# A nanobody against an Actinokineospora carrier domain

A serine flanked by an aspartate and a valine sits at the centre of this site on a carrier domain-containing protein from Actinokineospora. The binder is a nanobody of 118 residues, numbered sequentially rather than by an antibody scheme. All structures are predicted, and every binding verdict is computed from them, not measured.

Target sequence: MCISHEIAGMVRQVAQSCGGQVPEIGPNATLEGDLRFDSVDLAALQAALARRFGPGVDLPAHVNSLPLEAIIGLTVADVVDHVRAAVAG

Starting binder: ELQLVESGGGLVQAGGSLTVSCAASGRGFSIYSMGWSRQAPGKERELVAVIGGSGKTFYADTVKGRFTISRDNAKNTLYLQMNSLKPEDTAMYYCAAYRLVPLKPDYWGQGTQVTVSG

That serine, target Ser39, meets binder Val50, Tyr98 and Leu103. In the binder's CDR2, Lys56 forms salt bridges with target Asp38 and Asp41, while framework Asp61 pairs with target Arg51. Each step modifies the best design so far, called the parent.

## Step 1: K104Y

The predicted verdict on K104Y is a severely impaired binder. Lys104, in the binder's CDR3, rests against target Asn64, whereas the tyrosine variant cannot be placed reliably, leaving the cause open. The starting design remains the parent.

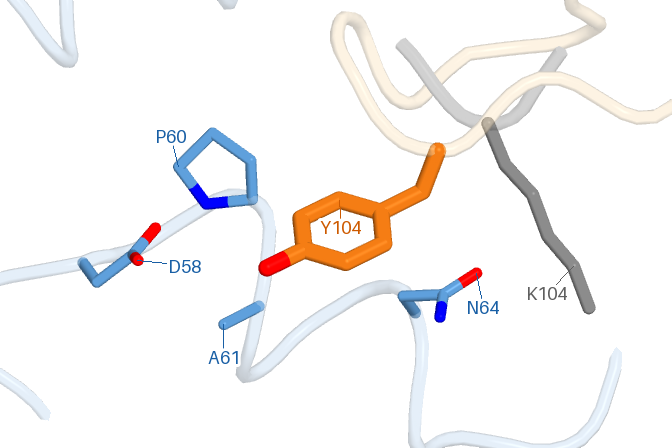
K104Y near target Pro60, Ala61 and Asn64, with the old side chain gray, the new one orange and target residues blue. The close-ups each come from a single predicted structure, whose polar contacts are dashed; the text follows the consensus of the predictions, so the two can differ.

## Step 2: K104E

Carrying K104E, the binder forms a far weaker modelled interaction than the parent. The replacement reverses the charge beside target Asn64, but no dependable pose shows whether charge is the cause. Lysine stays.

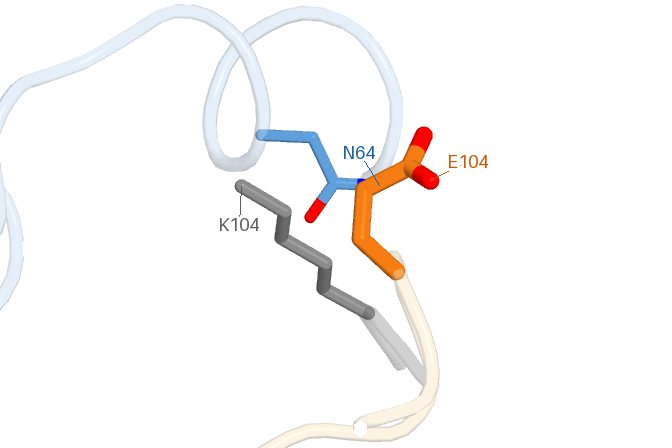
K104E laid onto the parent's pose, beside target Asn64.

## Step 3: V101L

The binder bearing V101L is expected to stick less well than the parent. Val101 in CDR3 touches target Ile71. Leucine is also hydrophobic but longer, and this loop may not accommodate it, although the variant's placement is uncertain. Valine stays.

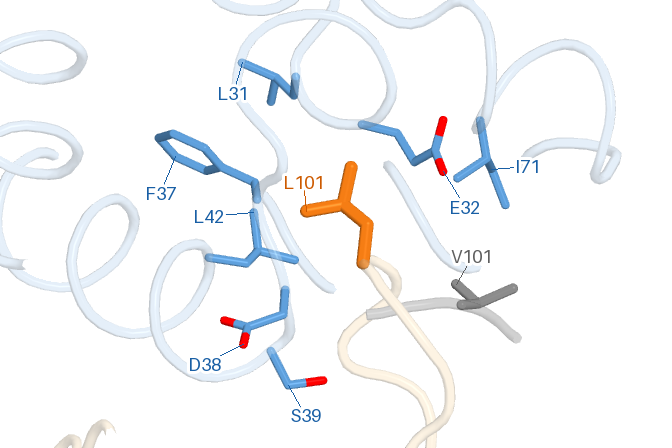
V101L laid onto the parent's pose, near target Phe37, Leu42 and Ile71.

## Step 4: V101S

In the predictions, V101S appears to compromise binding severely. No reliable pose emerges, but a small polar serine is plausibly a poor substitute for valine against target Ile71. The parent is unchanged.

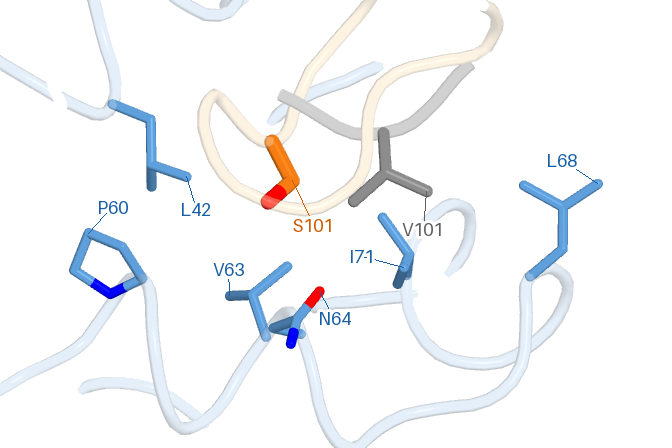
V101S with target Leu42, Val63 and Ile71.

## Step 5: L103F and K104V

The computed effect of L103F with K104V is a large reduction in binding. In the parent, Leu103 lies against target Ser39, Leu42, Ala43 and Pro60, and its backbone hydrogen-bonds to Ser39. Phenylalanine may crowd this space, or valine may fall short of target Asn64. The poorly defined complex cannot separate these possibilities, and both replacements are dropped.

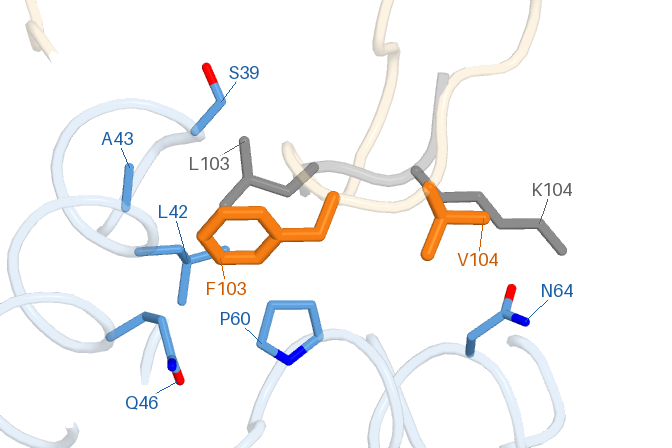
L103F and K104V with target Ser39, Leu42, Pro60 and Asn64.

## Step 6: L100G

The L100G variant, set against the parent, is a stronger predicted binder. Neither residue holds a steady target contact at this stage, so contacts do not explain the gain. Glycine permits backbone angles that leucine disfavors and may help CDR3 settle. This variant becomes the parent.

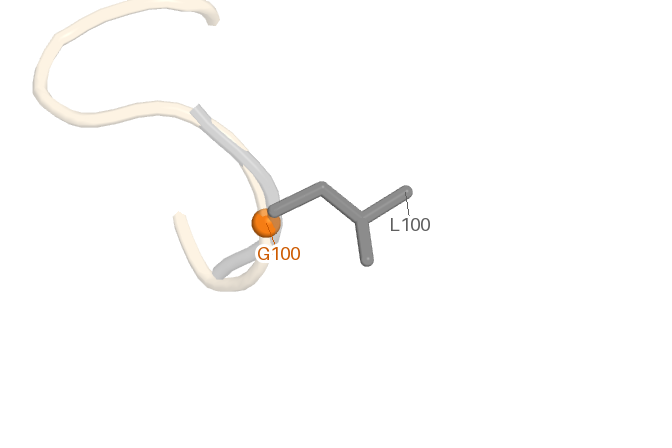
L100G, with no target residue close enough to be drawn.

## Step 7: F58L

For F58L, the computed verdict is a greatly impaired binder. Phe58 in CDR2 covers target Ala43, Ala44 and Ala47, whose small side chains offer a flat helical face. The leucine variant has no trustworthy pose, and the likely loss is the ring's broad surface. Phenylalanine stays.

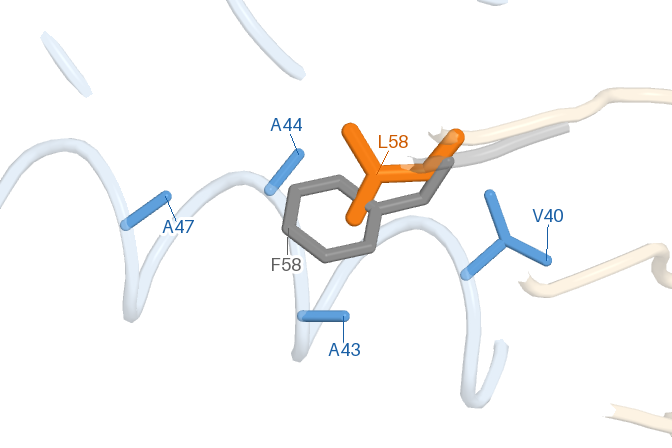
F58L with target Ala43, Ala44 and Ala47.

## Step 8: P102S and K104Y

With P102S and K104Y, the modelled interaction is stronger than the parent's. Binder Pro102 leans on target Asp38 and Leu42, whereas Ser102 makes a backbone hydrogen bond to target Ser39. Binder Tyr104 keeps the contact with target Asn64 and extends over Pro60 and Ala61.

Both replacements are carried forward, and neither can take sole credit. Since K104Y fares badly in step 1, tyrosine seems to depend on Gly100, Ser102 or both in its own loop.

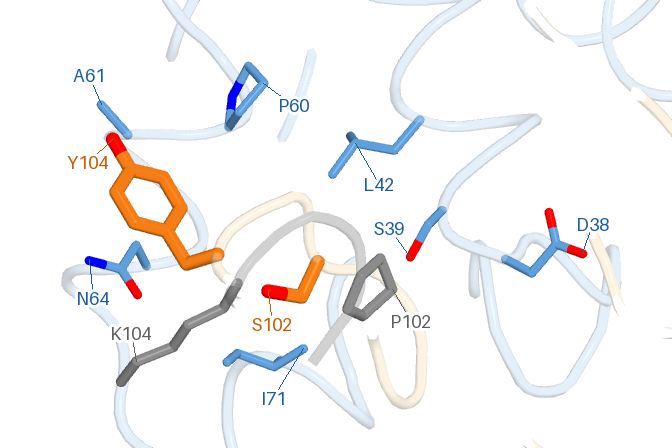
P102S and K104Y with target Ser39, Leu42, Pro60, Ala61 and Asn64.

## Step 9: L103S

The binder bearing L103S is predicted to hold the target far less well than the parent. Serine probably cannot fill the space leucine occupies among target Leu42, Ala43 and Pro60, though the variant's position is unresolved. Leucine is retained.

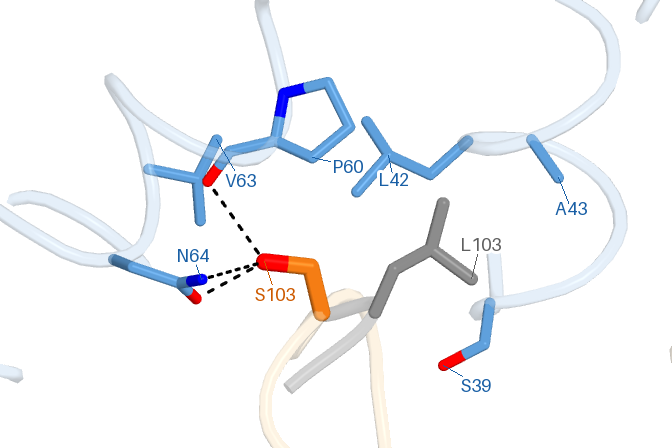
L103S with target Ser39, Leu42, Ala43 and Pro60.

## Step 10: F58Y

By computation, F58Y appears roughly neutral. Tyrosine still covers target Ala43 and Ala44, though no longer Ala47. Read alongside F58L, this suggests that the aromatic ring matters and the hydroxyl brings no net benefit. The parent keeps Phe58.

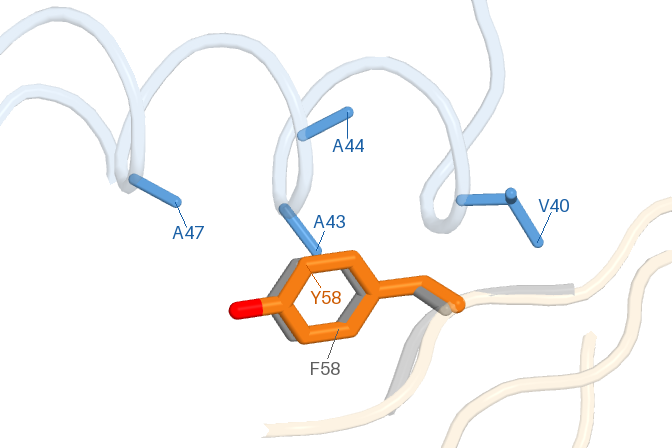
F58Y with target Ala43, Ala44 and Ala47.

## Step 11: S102G

The effect of S102G on predicted binding is a large reduction. The backbone hydrogen bond to target Ser39 survives. Elsewhere, binder Val101 loses contact with target Glu32, while binder Asp61 regains its salt bridge to target Arg51. These shifts hardly explain so large a drop; another glycine may leave the loop too flexible. Serine stays.

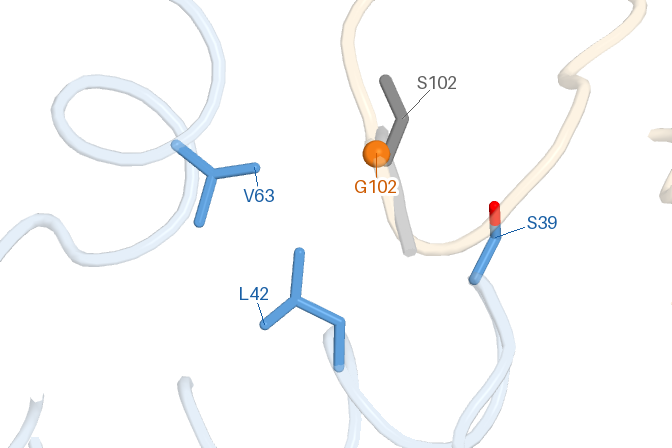
S102G with target Ser39, Leu42 and Val63.

## Step 12: S33D and Y98M

The variant with S33D and Y98M is a weaker modelled binder than the parent. Ser33 in CDR1 only grazes target Asp38 and Ser39. Aspartate adds hydrogen bonds to Ser39 but brings its negative charge close to Asp38, while methionine gives up most of binder Tyr98's contact with Ser39.

Repulsion, lost packing or both may outweigh the gains, which include binder Val50 meeting target Ser39 and binder Asp61 pairing with target Arg51. Neither replacement is kept.

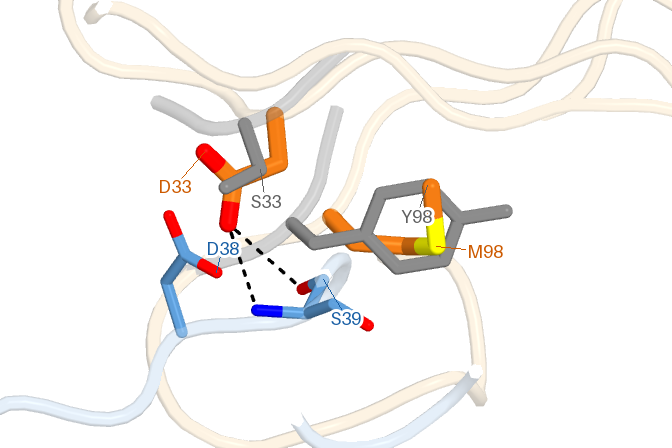
S33D and Y98M with target Asp38 and Ser39.

## Step 13: Y104L

On Y104L, the predicted verdict is an impaired binder. Leucine reaches target Asn64 but loses Pro60 and Ala61, suggesting that the breadth of the ring counts in this loop. Tyrosine stays.

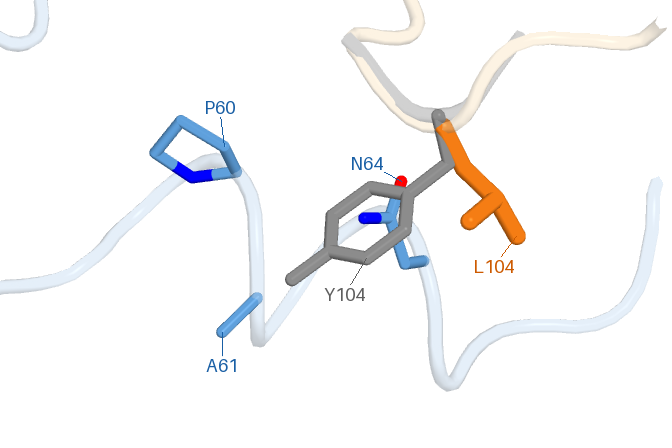
Y104L with target Pro60, Ala61 and Asn64.

## Step 14: V101L

Carrying V101L, the binder forms a stronger computed interaction than the parent. In this parent, Val101 touches target Glu32, Phe37 and Leu42. Leucine leaves Glu32, keeps the other contacts and adds Leu31, Asp38 and Ile71, apparently filling a largely hydrophobic hollow. Binder Asp61 also pairs again with target Arg51.

The same replacement is unfavorable in step 3, so the intervening CDR3 changes probably position it differently. This variant becomes the parent.

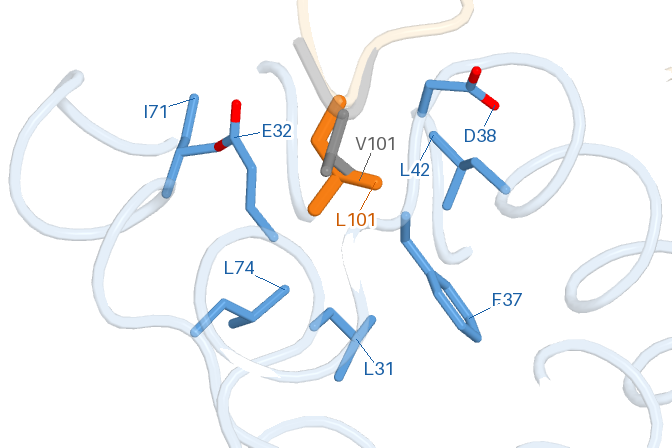
V101L with target Leu31, Phe37, Leu42 and Ile71.

## Step 15: S33F and L101M

The binder bearing S33F and L101M is expected to stick far less well than the parent. Phenylalanine presses against target Asp38, Ser39 and Val40, and binder Tyr98 loses its contact with Ser39. Methionine trades target Ile71 for Glu32. Crowding near the serine or a poorer fit in the hollow could be responsible, and both replacements are dropped.

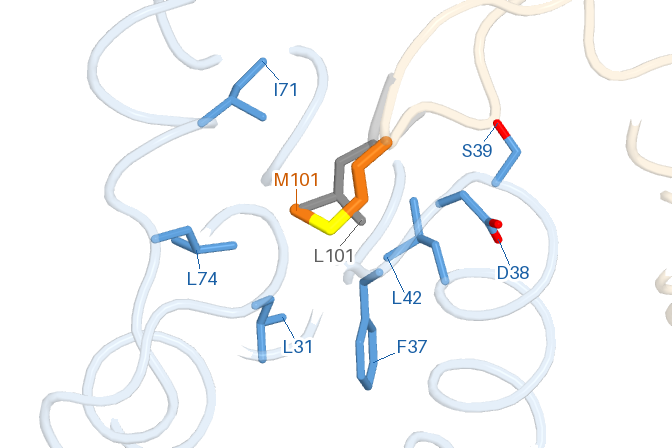
L101M with target Leu31, Phe37, Leu42 and Ile71.

## Step 16: S33Q

In the model, S33Q appears about neutral for binding. Glutamine meets target Asp38 and Ser39 more fully than serine does and hydrogen-bonds to Ser39. The cost of ordering and desolvating a long polar side chain may cancel that benefit. The parent keeps Ser33.

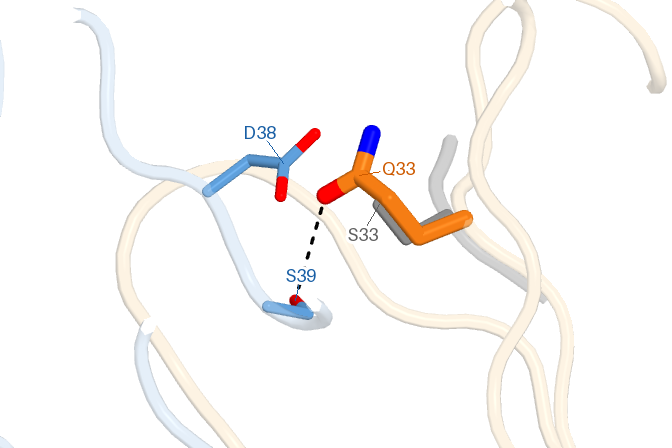
S33Q with target Asp38 and Ser39.

## Step 17: Y98T and L101S

The joint effect of Y98T and L101S is a steep reduction in predicted binding. The replacements shrink the side chains that meet target Ser39 and the hollow around Phe37, and no convincing pose remains. Either loss could matter, although the serine recalls step 4. The parent stands.

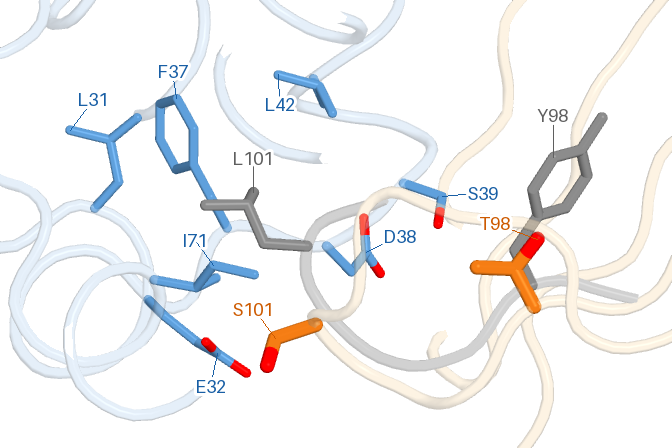
Y98T and L101S laid onto the parent's pose, near target Phe37, Ser39 and Ile71.

## Step 18: I31T and Y104E

The variant with I31T and Y104E, set against the parent, is a weaker predicted binder. Position 31 in CDR1 makes no lasting contact with the target in either form. Glutamate retains target Asn64 but loses Pro60 and Ala61, as leucine does in step 13. That loss is a plausible cause, though not isolated here. Neither replacement is kept.

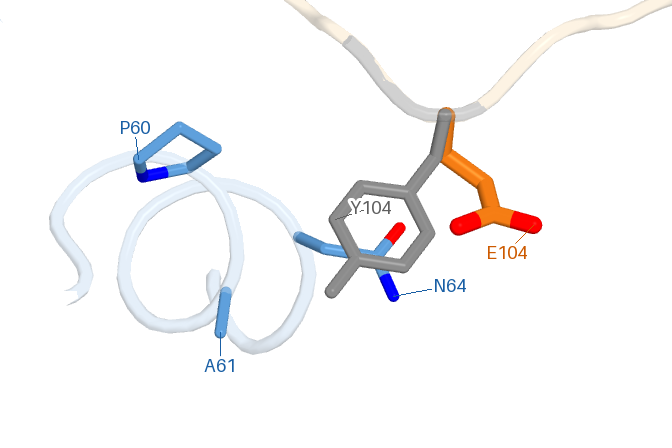
Y104E with target Pro60, Ala61 and Asn64.

## L100G, V101L, P102S and K104Y together

The best design is the variant from step 14. It has a confidently modelled interface and far better predicted binding than the starting design.

Final binder: ELQLVESGGGLVQAGGSLTVSCAASGRGFSIYSMGWSRQAPGKERELVAVIGGSGKTFYADTVKGRFTISRDNAKNTLYLQMNSLKPEDTAMYYCAAYRGLSLYPDYWGQGTQVTVSG

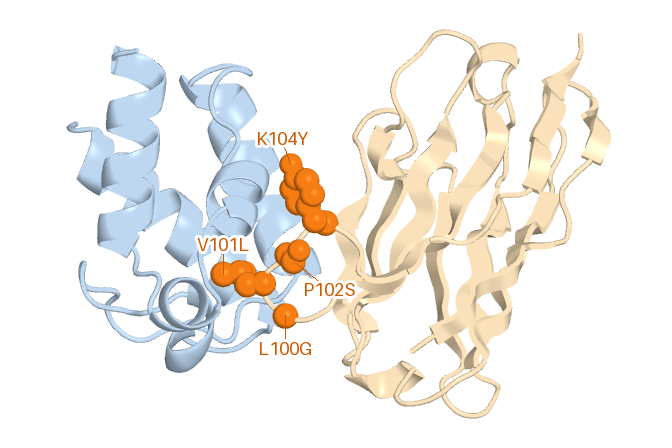
The whole final complex, with the target pale blue, the binder pale orange and side chains that differ from the start as orange spheres.

## What this target wants

The predictions favor a CDR3 that holds target Ser39 through the backbone of Gly100 and Ser102, with Tyr98 alongside. Around this polar centre they favor hydrophobic packing: binder Leu101 against target Leu31, Phe37, Leu42 and Ile71; binder Leu103 against target Leu42, Ala43 and Pro60; and binder Tyr104 across target Pro60, Ala61 and Asn64. Leu101 and Tyr104 are favored only once neighboring loop residues have changed.

Outside CDR3, the preferred model has an aromatic ring at binder position 58 over the target's alanines. It also keeps complementary charges, untested by replacement, with binder Lys56 facing target Asp38 and Asp41, and binder Asp61 facing target Arg51.

The predictions disfavor serine at binder positions 101 and 103, glycine at 102, and leucine in place of the ring at 58 or 104. More tentatively, because the evidence comes from paired replacements, they argue against an acidic or bulky aromatic residue at 33 and against giving up Tyr98.